A nanobody against a Clostridium botulinum head-tail connector protein

Target sequence: MAKILTNIEEVKDFINAQYEDDKTITRLIEVAEMYLYNATGIEYDSSNKAAALYCEVLVSDLYDNRVLMDSNKTTVSNKVRFTLQSILLQLKLGGE

Starting nanobody: QVQLQESGGGLVQAGGSLRLSCAVSGSPFRFAIMGWYRQAPGKQREFVASIGSSGLIDYRDSVKGRFTISRDNAKNTVYLQMNSLKPEDTAVYYCNAIIYPYVEDLGEKNYWGQGTQVTVSS

Co-folded model of the target and the binder:
């Protein structure tokens, strides 16, 4: 079970992917939660809003770029990268 | 260093069962996407089954209903229970882990075991 983004329909609404298959979105959620854990060493849950925002933003970016991921290279836009770094700093400073 | 070690292969009669295990070290196992692939002589390696951190499971159509993938996060181990084995299931079975490392390398990393032989005789 996903630990941070626990409501798949809310995730689909956030990223405007209401027609998308549940398995596709679930995989992106798993990837986003793995990235956050690898960045912080902390297992968050759905009560941490900054962790939820981190994962939602990352899922959105991965979803938008899914067609371009047919190579081993993943490109995160500069805007998204800056946003993720800002959220990550808040999580590290907050000690949550 | 991520290391994967398969076990449980062997020789079995058609209709029989085997349980493969794959122990993982050197990485946070519970977040990895774990999988099994197989390769018969002279053929390309093919997908068999996968299990994600949320419990999302996929199977190759030809093994659905006969094979069951599972994971035990406490033991850092993924399993493949293979029932109703057929000679066509004969192959070297490989454990696979997909890991997404943090930040500057946003691409996935694939790790493979050395494989375990499964031979199904008629």
């Amino acid at each position: 079970m996903a630990k941070i983004l626990t409501n798949i329909e809310e995730v689909k609404d956030f990223i405007n992917a209401q027609y998308e298959d549940d398995k596709t979105i679930t995989r992106l959620i798993e990837v986003a939660e793995m990235y956050l854990y690898n960045a912080t060493g902390i297992e968050y849950d759905s009560s941490n809003k900054a962790a939820a925002l981190y994962c939602e933003v990352l899922v959105s970016d991965l979803y938008d770029n899914r067609v371009l991921m047919d190579s081993n290279k993943t490109t995160v836009s500069n805007k998204v990268r800056f946003t993720l770094q800002s959220i990550l700093l808040q999580l590290k400073l907050g000690g949550e | 260093q991520v290391q994967l070690q398969e076990s449980g292969g062997g020789l079995v009669q058609a209709g029989g069962s085997l349980r493969l295990s794959c122990a993982v070290s050197g990485s946070p196992f519970r977040f990895a996407i774990m999988g099994w692939y197989r390769q018969a002589p002279g053929k390309q390696r093919e997908f068999v089954a996968s299990i994600g951190s949320s419990g999302l499971i996929d199977y190759r159509d030809s093994v659905k209903g006969r094979f069951t993938i599972s994971r035990d996060n406490a033991k850092n181990t993924v399993y493949l229970q293979m029932n109703s084995l057929k000679p066509e299931d004969t192959a070297v079975y490989y454990c696979n882990a997909i890991i997404y490392p943090y930040v500057e390398d946003l691409g996935e990393k694939n790790y493979w075991g050395q494989g375990t032989q499964v031979t199904v005789s008629s």

The site is largely helical. The binder's CDR1 lies against target Met34, Tyr37 and Glu43, CDR2 meets the stretch from Lys23 to Glu30, and CDR3 covers Val31, Met34, Tyr35 and Asn38. Residues are numbered sequentially along each chain, not by an antibody scheme. All structures and binding changes here are computed, and none has been checked by experiment.

Substitutions are always in the binder, and each variant is compared with its parent, the best design so far.

Q: In CDR2, Ser53 grazes target Met1 and Glu30, and Ile57 grazes Lys23. Is p.Ser53Lys + p.Ile57Asp tolerated without loss of affinity?

A: No, predicted affinity falls, and the parent stays. The variant has no reliable pose. Both new charges look complementary to nearby target residues, but that alone seems insufficient.

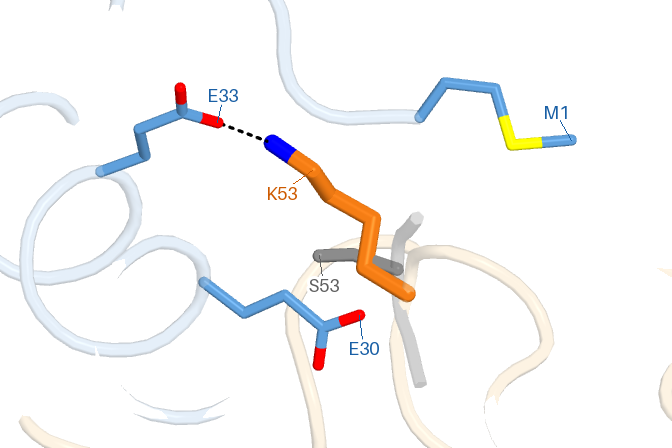
p.Ser53Lys near target Met1, Glu30 and Glu33, with the old side chain gray, the new one orange and target residues blue. Only one of the repeated predictions is pictured each time, with dashes for its possible hydrogen bonds; a bond that most other predictions lack is treated as absent in the text.

Q: Ser54 hydrogen-bonds to target Glu30 and the Met1 backbone, while Glu108 in CDR3 has no lasting contact. Is p.Ser54Tyr + p.Glu108Arg a gain or a loss for binding?

A: Seemingly a loss, by prediction, so it is dropped. No dependable pose emerges. A bulky ring may disrupt the close hydrogen bonding of the small serine, though the substitutions are not tested separately.

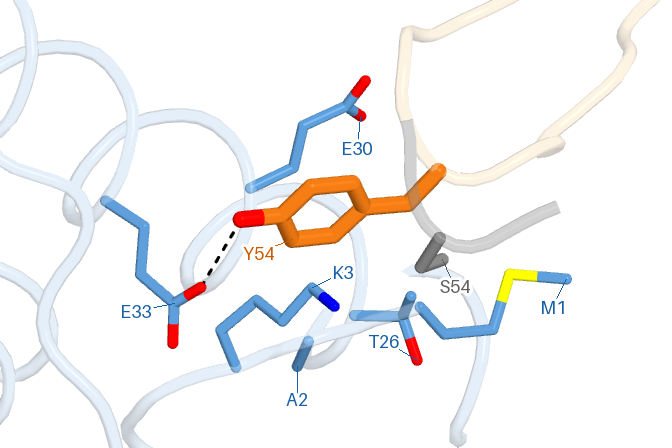
p.Ser54Tyr with target Met1, Thr26, Glu30 and their neighbors.

Q: Gly52 lightly touches target Arg27 and Glu30, and Ile57 brushes Lys23. Can p.Gly52Tyr + p.Ile57Asp be regarded as beneficial for engaging the target?

A: No, it is predicted to be detrimental and is discarded. Its placement is uncertain. Both weakened variants carrying Asp57 cast suspicion on that residue, without proving it responsible.

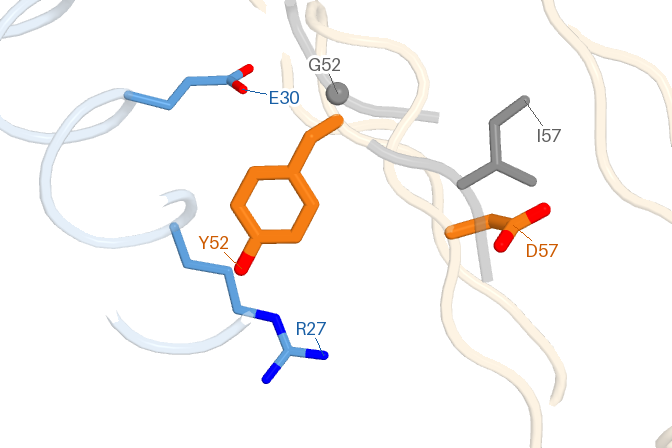
p.Gly52Tyr + p.Ile57Asp with target Arg27 and Glu30.

Q: Leu56 rests on target Lys23, Thr26 and Arg27. Leu106 packs against Tyr35, Thr74 and Val76, and its backbone hydrogen-bonds to Tyr35. Is p.Leu56Asn + p.Leu106Ile a weaker or stronger partner?

A: Weaker, the prediction suggests, and the parent stands. No trustworthy pose is found. Asparagine gives up nonpolar surface, and isoleucine branches closer to the backbone, so either could spoil the packing.

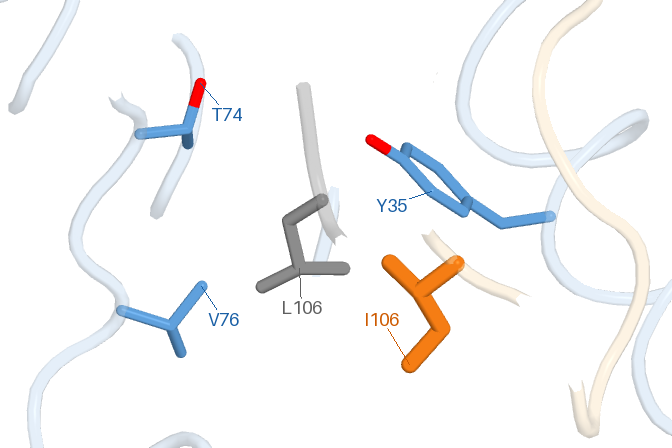
p.Leu106Ile, laid onto the parent's pose, with target Tyr35, Thr74 and Val76.

Q: Asp105 in CDR3 only skims target Tyr35. Gain, loss or no change from p.Asp105Ser?

A: Essentially no predicted change, so the parent is retained. Ser105 brushes Thr74, and binder Val103 now packs against Tyr35. The aspartate apparently contributes little in this parent.

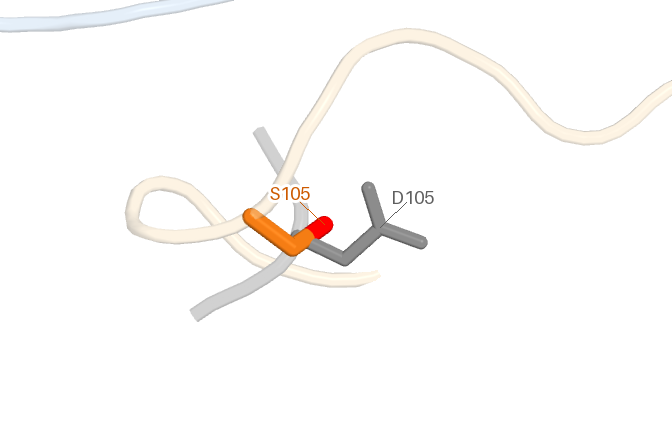
p.Asp105Ser, with no target residue near enough to be drawn.

Q: Leu106 sits against target Tyr35, Thr74 and Val76. Rank p.Leu106Tyr against the parent: which binds more strongly?

A: The variant is predicted to be stronger and becomes the parent. Tyr106 keeps the backbone bond to Tyr35, packs against Leu62, Thr74, Thr75 and Val76, and hydrogen-bonds to Asp61. The ring probably fills more of this partly nonpolar patch, while its hydroxyl reaches a polar partner.

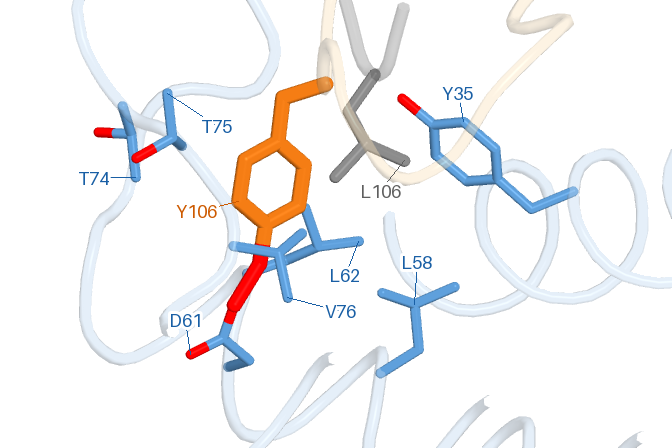
p.Leu106Tyr among target Tyr35, Leu58, Asp61, Leu62 and Thr74 to Val76.

Q: In CDR3, Tyr100 lies on target Val31, Met34 and Tyr35, with its backbone bonded to Asn38. Gly107 grazes Tyr35 and Ser71. Is p.Tyr100Arg + p.Gly107Asn tolerated without loss of affinity?

A: No, predicted affinity drops steeply, and the variant is rejected. It has no credible pose. A charged arginine likely suits this hydrophobic surface poorly, but losing the glycine could also matter.

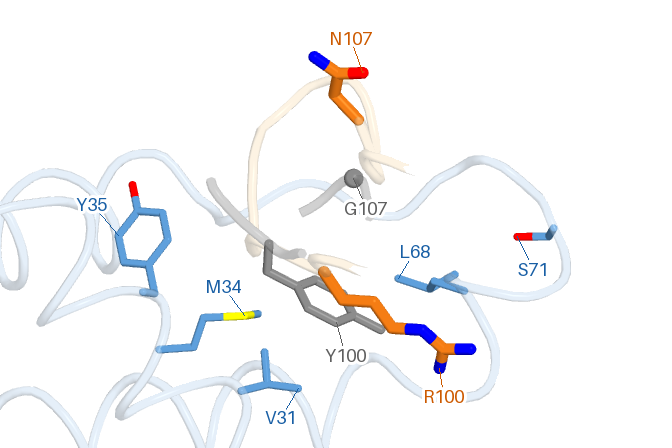
p.Tyr100Arg + p.Gly107Asn with target Val31, Met34, Tyr35, Leu68 and Ser71.

Q: The parent's Tyr100 spans target Val31, Met34 and Tyr35. Is p.Tyr100Val alone a gain or a loss?

A: Seemingly a large predicted loss, leaving the parent in place. Again the complex cannot be modelled with confidence. Valine is hydrophobic but short, which suggests that this surface needs the broad aromatic side chain.

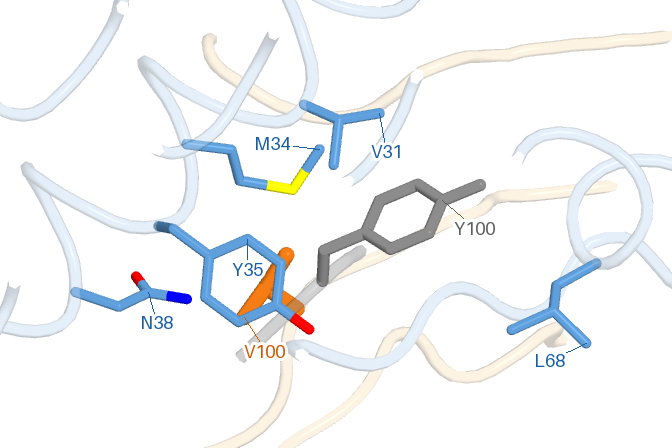
p.Tyr100Val with target Val31, Met34, Tyr35, Asn38 and Leu68.

Q: Next along CDR3, Pro101 makes glancing contact with target Tyr35 and Asn38. Can p.Pro101Val be regarded as beneficial?

A: Yes, it is beneficial by prediction and is carried forward. Val101 packs against Asn38. Binder Ile33 gains packing on Met34, Tyr102 meets Gln85, and Asp105 forms a salt bridge with Arg81, while Arg30 loses packing on Glu43 and Tyr106 on Thr75. Releasing proline's backbone constraint may let the loop settle more closely.

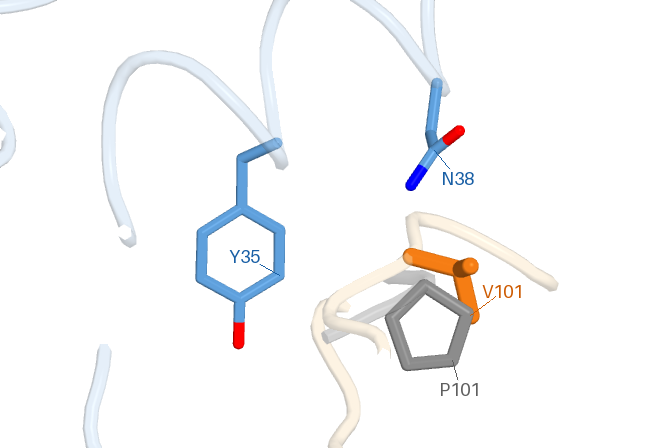
p.Pro101Val beside target Tyr35 and Asn38.

Q: Ile98 in CDR3 just reaches target Met34, and the Gly107 backbone now hydrogen-bonds to Tyr35. Is p.Ile98Phe + p.Gly107Tyr a weaker or stronger partner?

A: Far weaker, it appears from the prediction, so it is set aside. No convincing pose results. Either ring could crowd the loop, particularly at 107, where the backbone itself approaches the target.

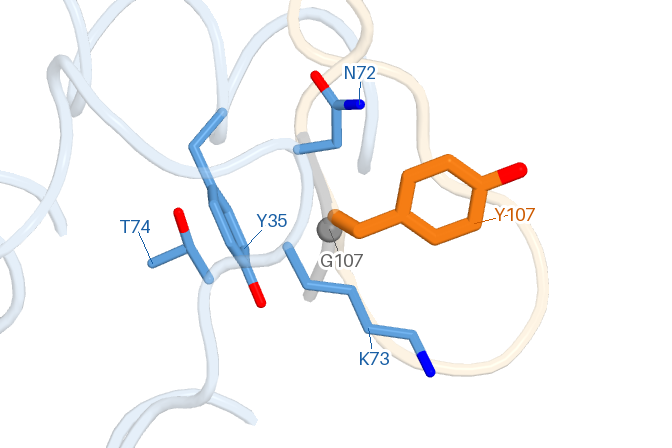
p.Gly107Tyr with target Tyr35, Asn72, Lys73 and Thr74.

Q: The Ser53 backbone now bonds to target Glu30, and Tyr100 still covers Val31, Met34 and Tyr35. Gain, loss or no change from p.Ser53Thr + p.Tyr100Leu?

A: A large predicted loss, and the parent is unchanged. The binder cannot be placed reliably. Thr53 may contribute, but the result fits the other replacements of Tyr100: even a larger aliphatic residue seems a poor substitute for the ring.

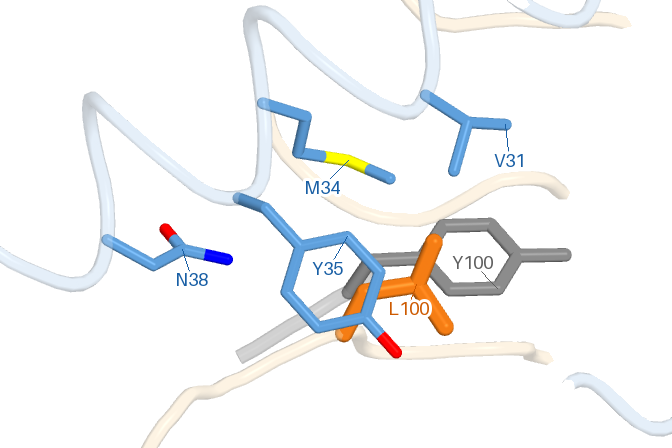
p.Tyr100Leu with target Val31, Met34, Tyr35 and Asn38.

Q: Gly52 has only slight contact with target Arg27 and Glu30, and Glu108 has no steady partner. Rank p.Gly52Trp + p.Glu108Arg against the parent: which binds more strongly?

A: The variant is computed to be stronger and takes over as parent. Trp52 lies across Arg27, Glu30 and Val31, and Arg108 hydrogen-bonds to the Ser71 backbone. Binder Ser53 gains a bond to Glu30, while Phe31 leaves Met34, Ile33 leaves Arg27, and Ser54 loses its backbone bond to Met1.

Both new residues plausibly fill unused space, so neither can claim the credit. In hindsight, the earlier losses with Tyr52 and Arg108 may stem from the accompanying Asp57 and Tyr54.

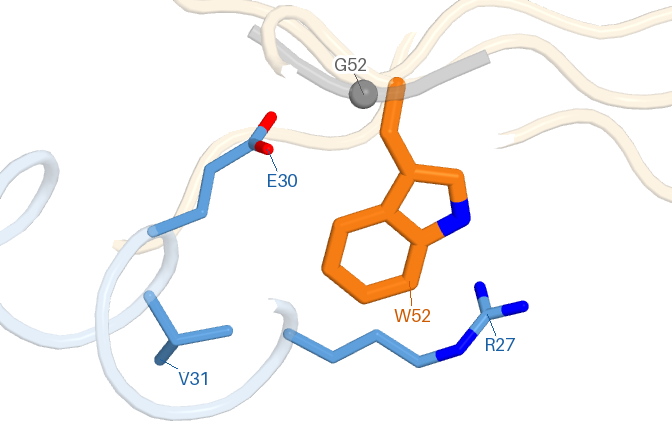
p.Gly52Trp with target Arg27, Glu30 and Val31.

Q: Val101 packs against target Asn38, while Tyr102 now only brushes Tyr35. Is p.Val101Ile + p.Tyr102Ile tolerated without loss of affinity?

A: Yes, and predicted affinity even improves, so both are kept. Ile101 stays on Asn38, Ile102 packs against Tyr35, and binder Arg108 gains a bond to the Asp70 backbone. Branched aliphatic residues may fit this helix face more snugly, though their separate contributions are unknown.

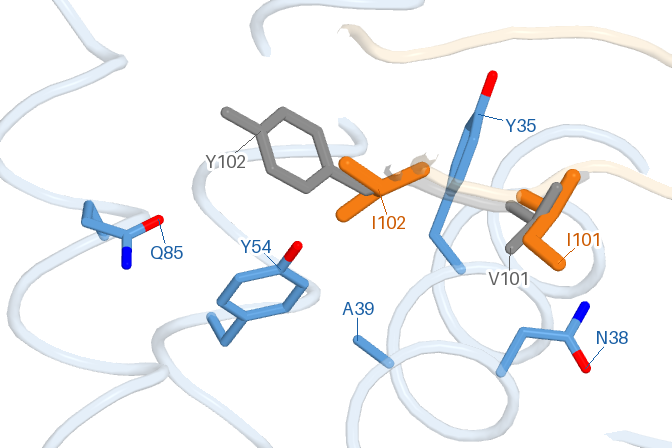
p.Val101Ile + p.Tyr102Ile with target Tyr35, Asn38, Ala39, Tyr54 and Gln85.

Q: Ser54 bonds to target Glu30 through both backbone and side chain, and Ile98 grazes Met34. Is p.Ser54Gly + p.Ile98Val a gain or a loss?

A: Seemingly a heavy loss in predicted binding, and neither is kept. Val98 still grazes Met34, but Gly54 retains only the backbone bond, and binder Ser53 loses its bonds to Glu30. Tyr106 trades a bond to target Tyr54 for one to Asp61, binder Asp58 pairs with Lys23, and Asp105 meets Thr75. Weaker anchoring on Glu30 is the likeliest cause, although Val98 is not cleared.

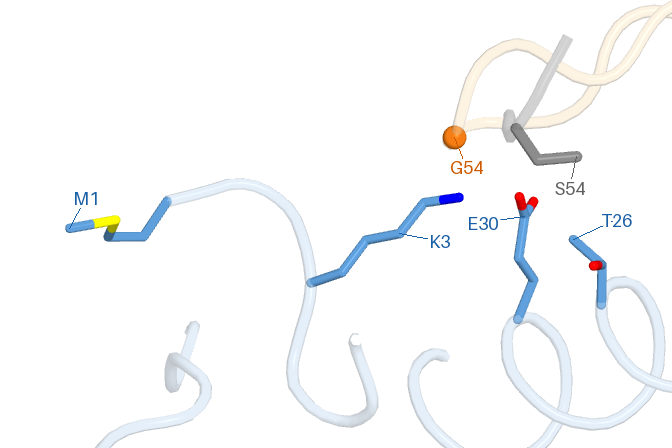
p.Ser54Gly with target Met1, Lys3, Thr26 and Glu30.

Q: Asp58 in CDR2 forms a salt bridge with target Arg27. Arg108 rests on Asp70 and bonds to the backbone of Met69, Asp70 and Ser71. Can p.Asp58Gln + p.Arg108Asn be regarded as beneficial?

A: No, it is predicted to be strongly detrimental, and the parent remains. The pose becomes uncertain. Glutamine cannot form the salt bridge, and asparagine probably lacks the reach for that target loop, so either could be responsible.

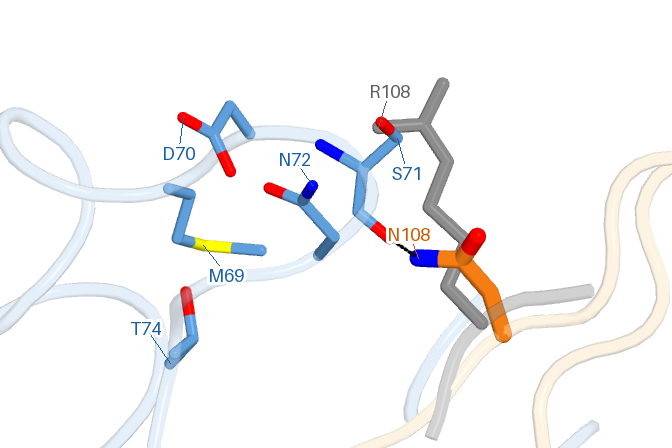
p.Arg108Asn with target Met69 to Asn72 and Thr74.

Q: Gly107 hydrogen-bonds to target Tyr35 through its backbone. Is p.Gly107Ser a weaker or stronger partner?

A: Much weaker, according to the prediction, so it is not adopted. The pose shifts and Ser107 merely skims Tyr35. Binder Ile101 leaves Asn38, Ile102 leaves Tyr35, and Asp105 loses its bridge to Arg81. New packing of Tyr100 on Leu68 and Val103 on Tyr35 and Leu58 does not compensate. Together with the asparagine and tyrosine variants, this suggests that the loop needs glycine's small size or backbone freedom.

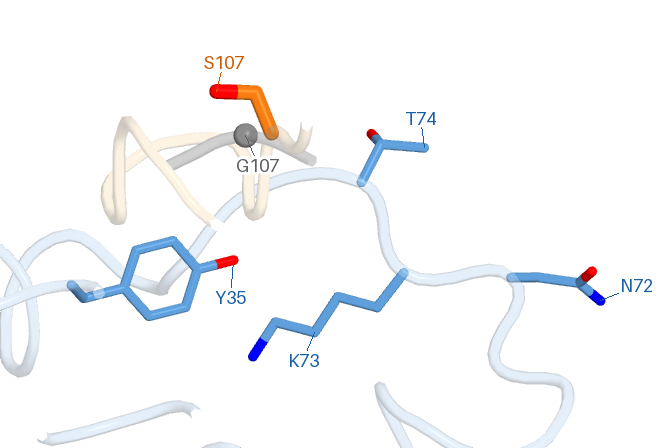
p.Gly107Ser with target Tyr35, Asn72, Lys73 and Thr74.

The best design overall is p.Gly52Trp + p.Pro101Ile + p.Tyr102Ile + p.Leu106Tyr + p.Glu108Arg. It is predicted to bind far better than the start, with a confidently modelled interface.

Final nanobody: QVQLQESGGGLVQAGGSLRLSCAVSGSPFRFAIMGWYRQAPGKQREFVASIWSSGLIDYRDSVKGRFTISRDNAKNTVYLQMNSLKPEDTAVYYCNAIIYIIVEDYGRKNYWGQGTQVTVSS

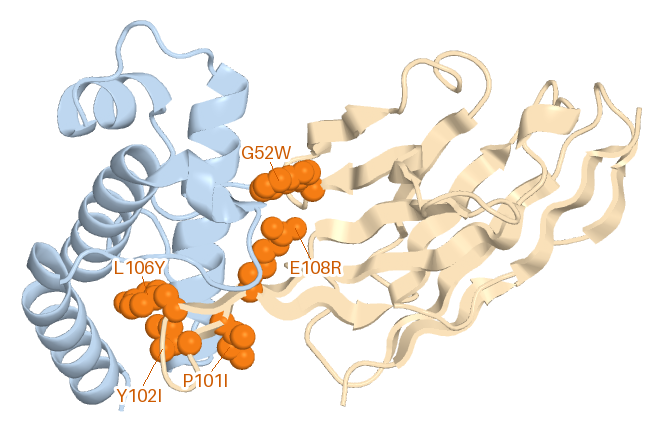
The final complex, with the target pale blue, the binder pale orange and side chains that differ from the start as orange spheres.

So what does this target want? The predictions favor a CDR3 fitted around target Tyr35: aromatic Tyr100 over Val31, Met34 and Tyr35, branched hydrophobic residues at 101 and 102, glycine at 107, and Tyr106, which finally packs on Tyr35, Leu58 and Val76 and bonds to Tyr54. Beside them, Asp105 pairs with Arg81 and the long Arg108 reaches the backbone of Met69 to Ser71.

In CDR2, they favor Trp52 on the helix, small hydroxyl-bearing serines at 53 and 54 for Glu30, nonpolar Leu56, and acidic Asp58 opposite Arg27. These preferences, like those at 102 and 108, rest on paired substitutions and are less certain. CDR1 contacts Met34, Tyr37 and Glu43 but is never varied.

The predictions most clearly disfavor replacing Tyr100 with an aliphatic or charged residue, or adding a side chain at 107. More tentatively, they argue against aspartate at 57 and against giving up the hydrogen bonds to target Glu30.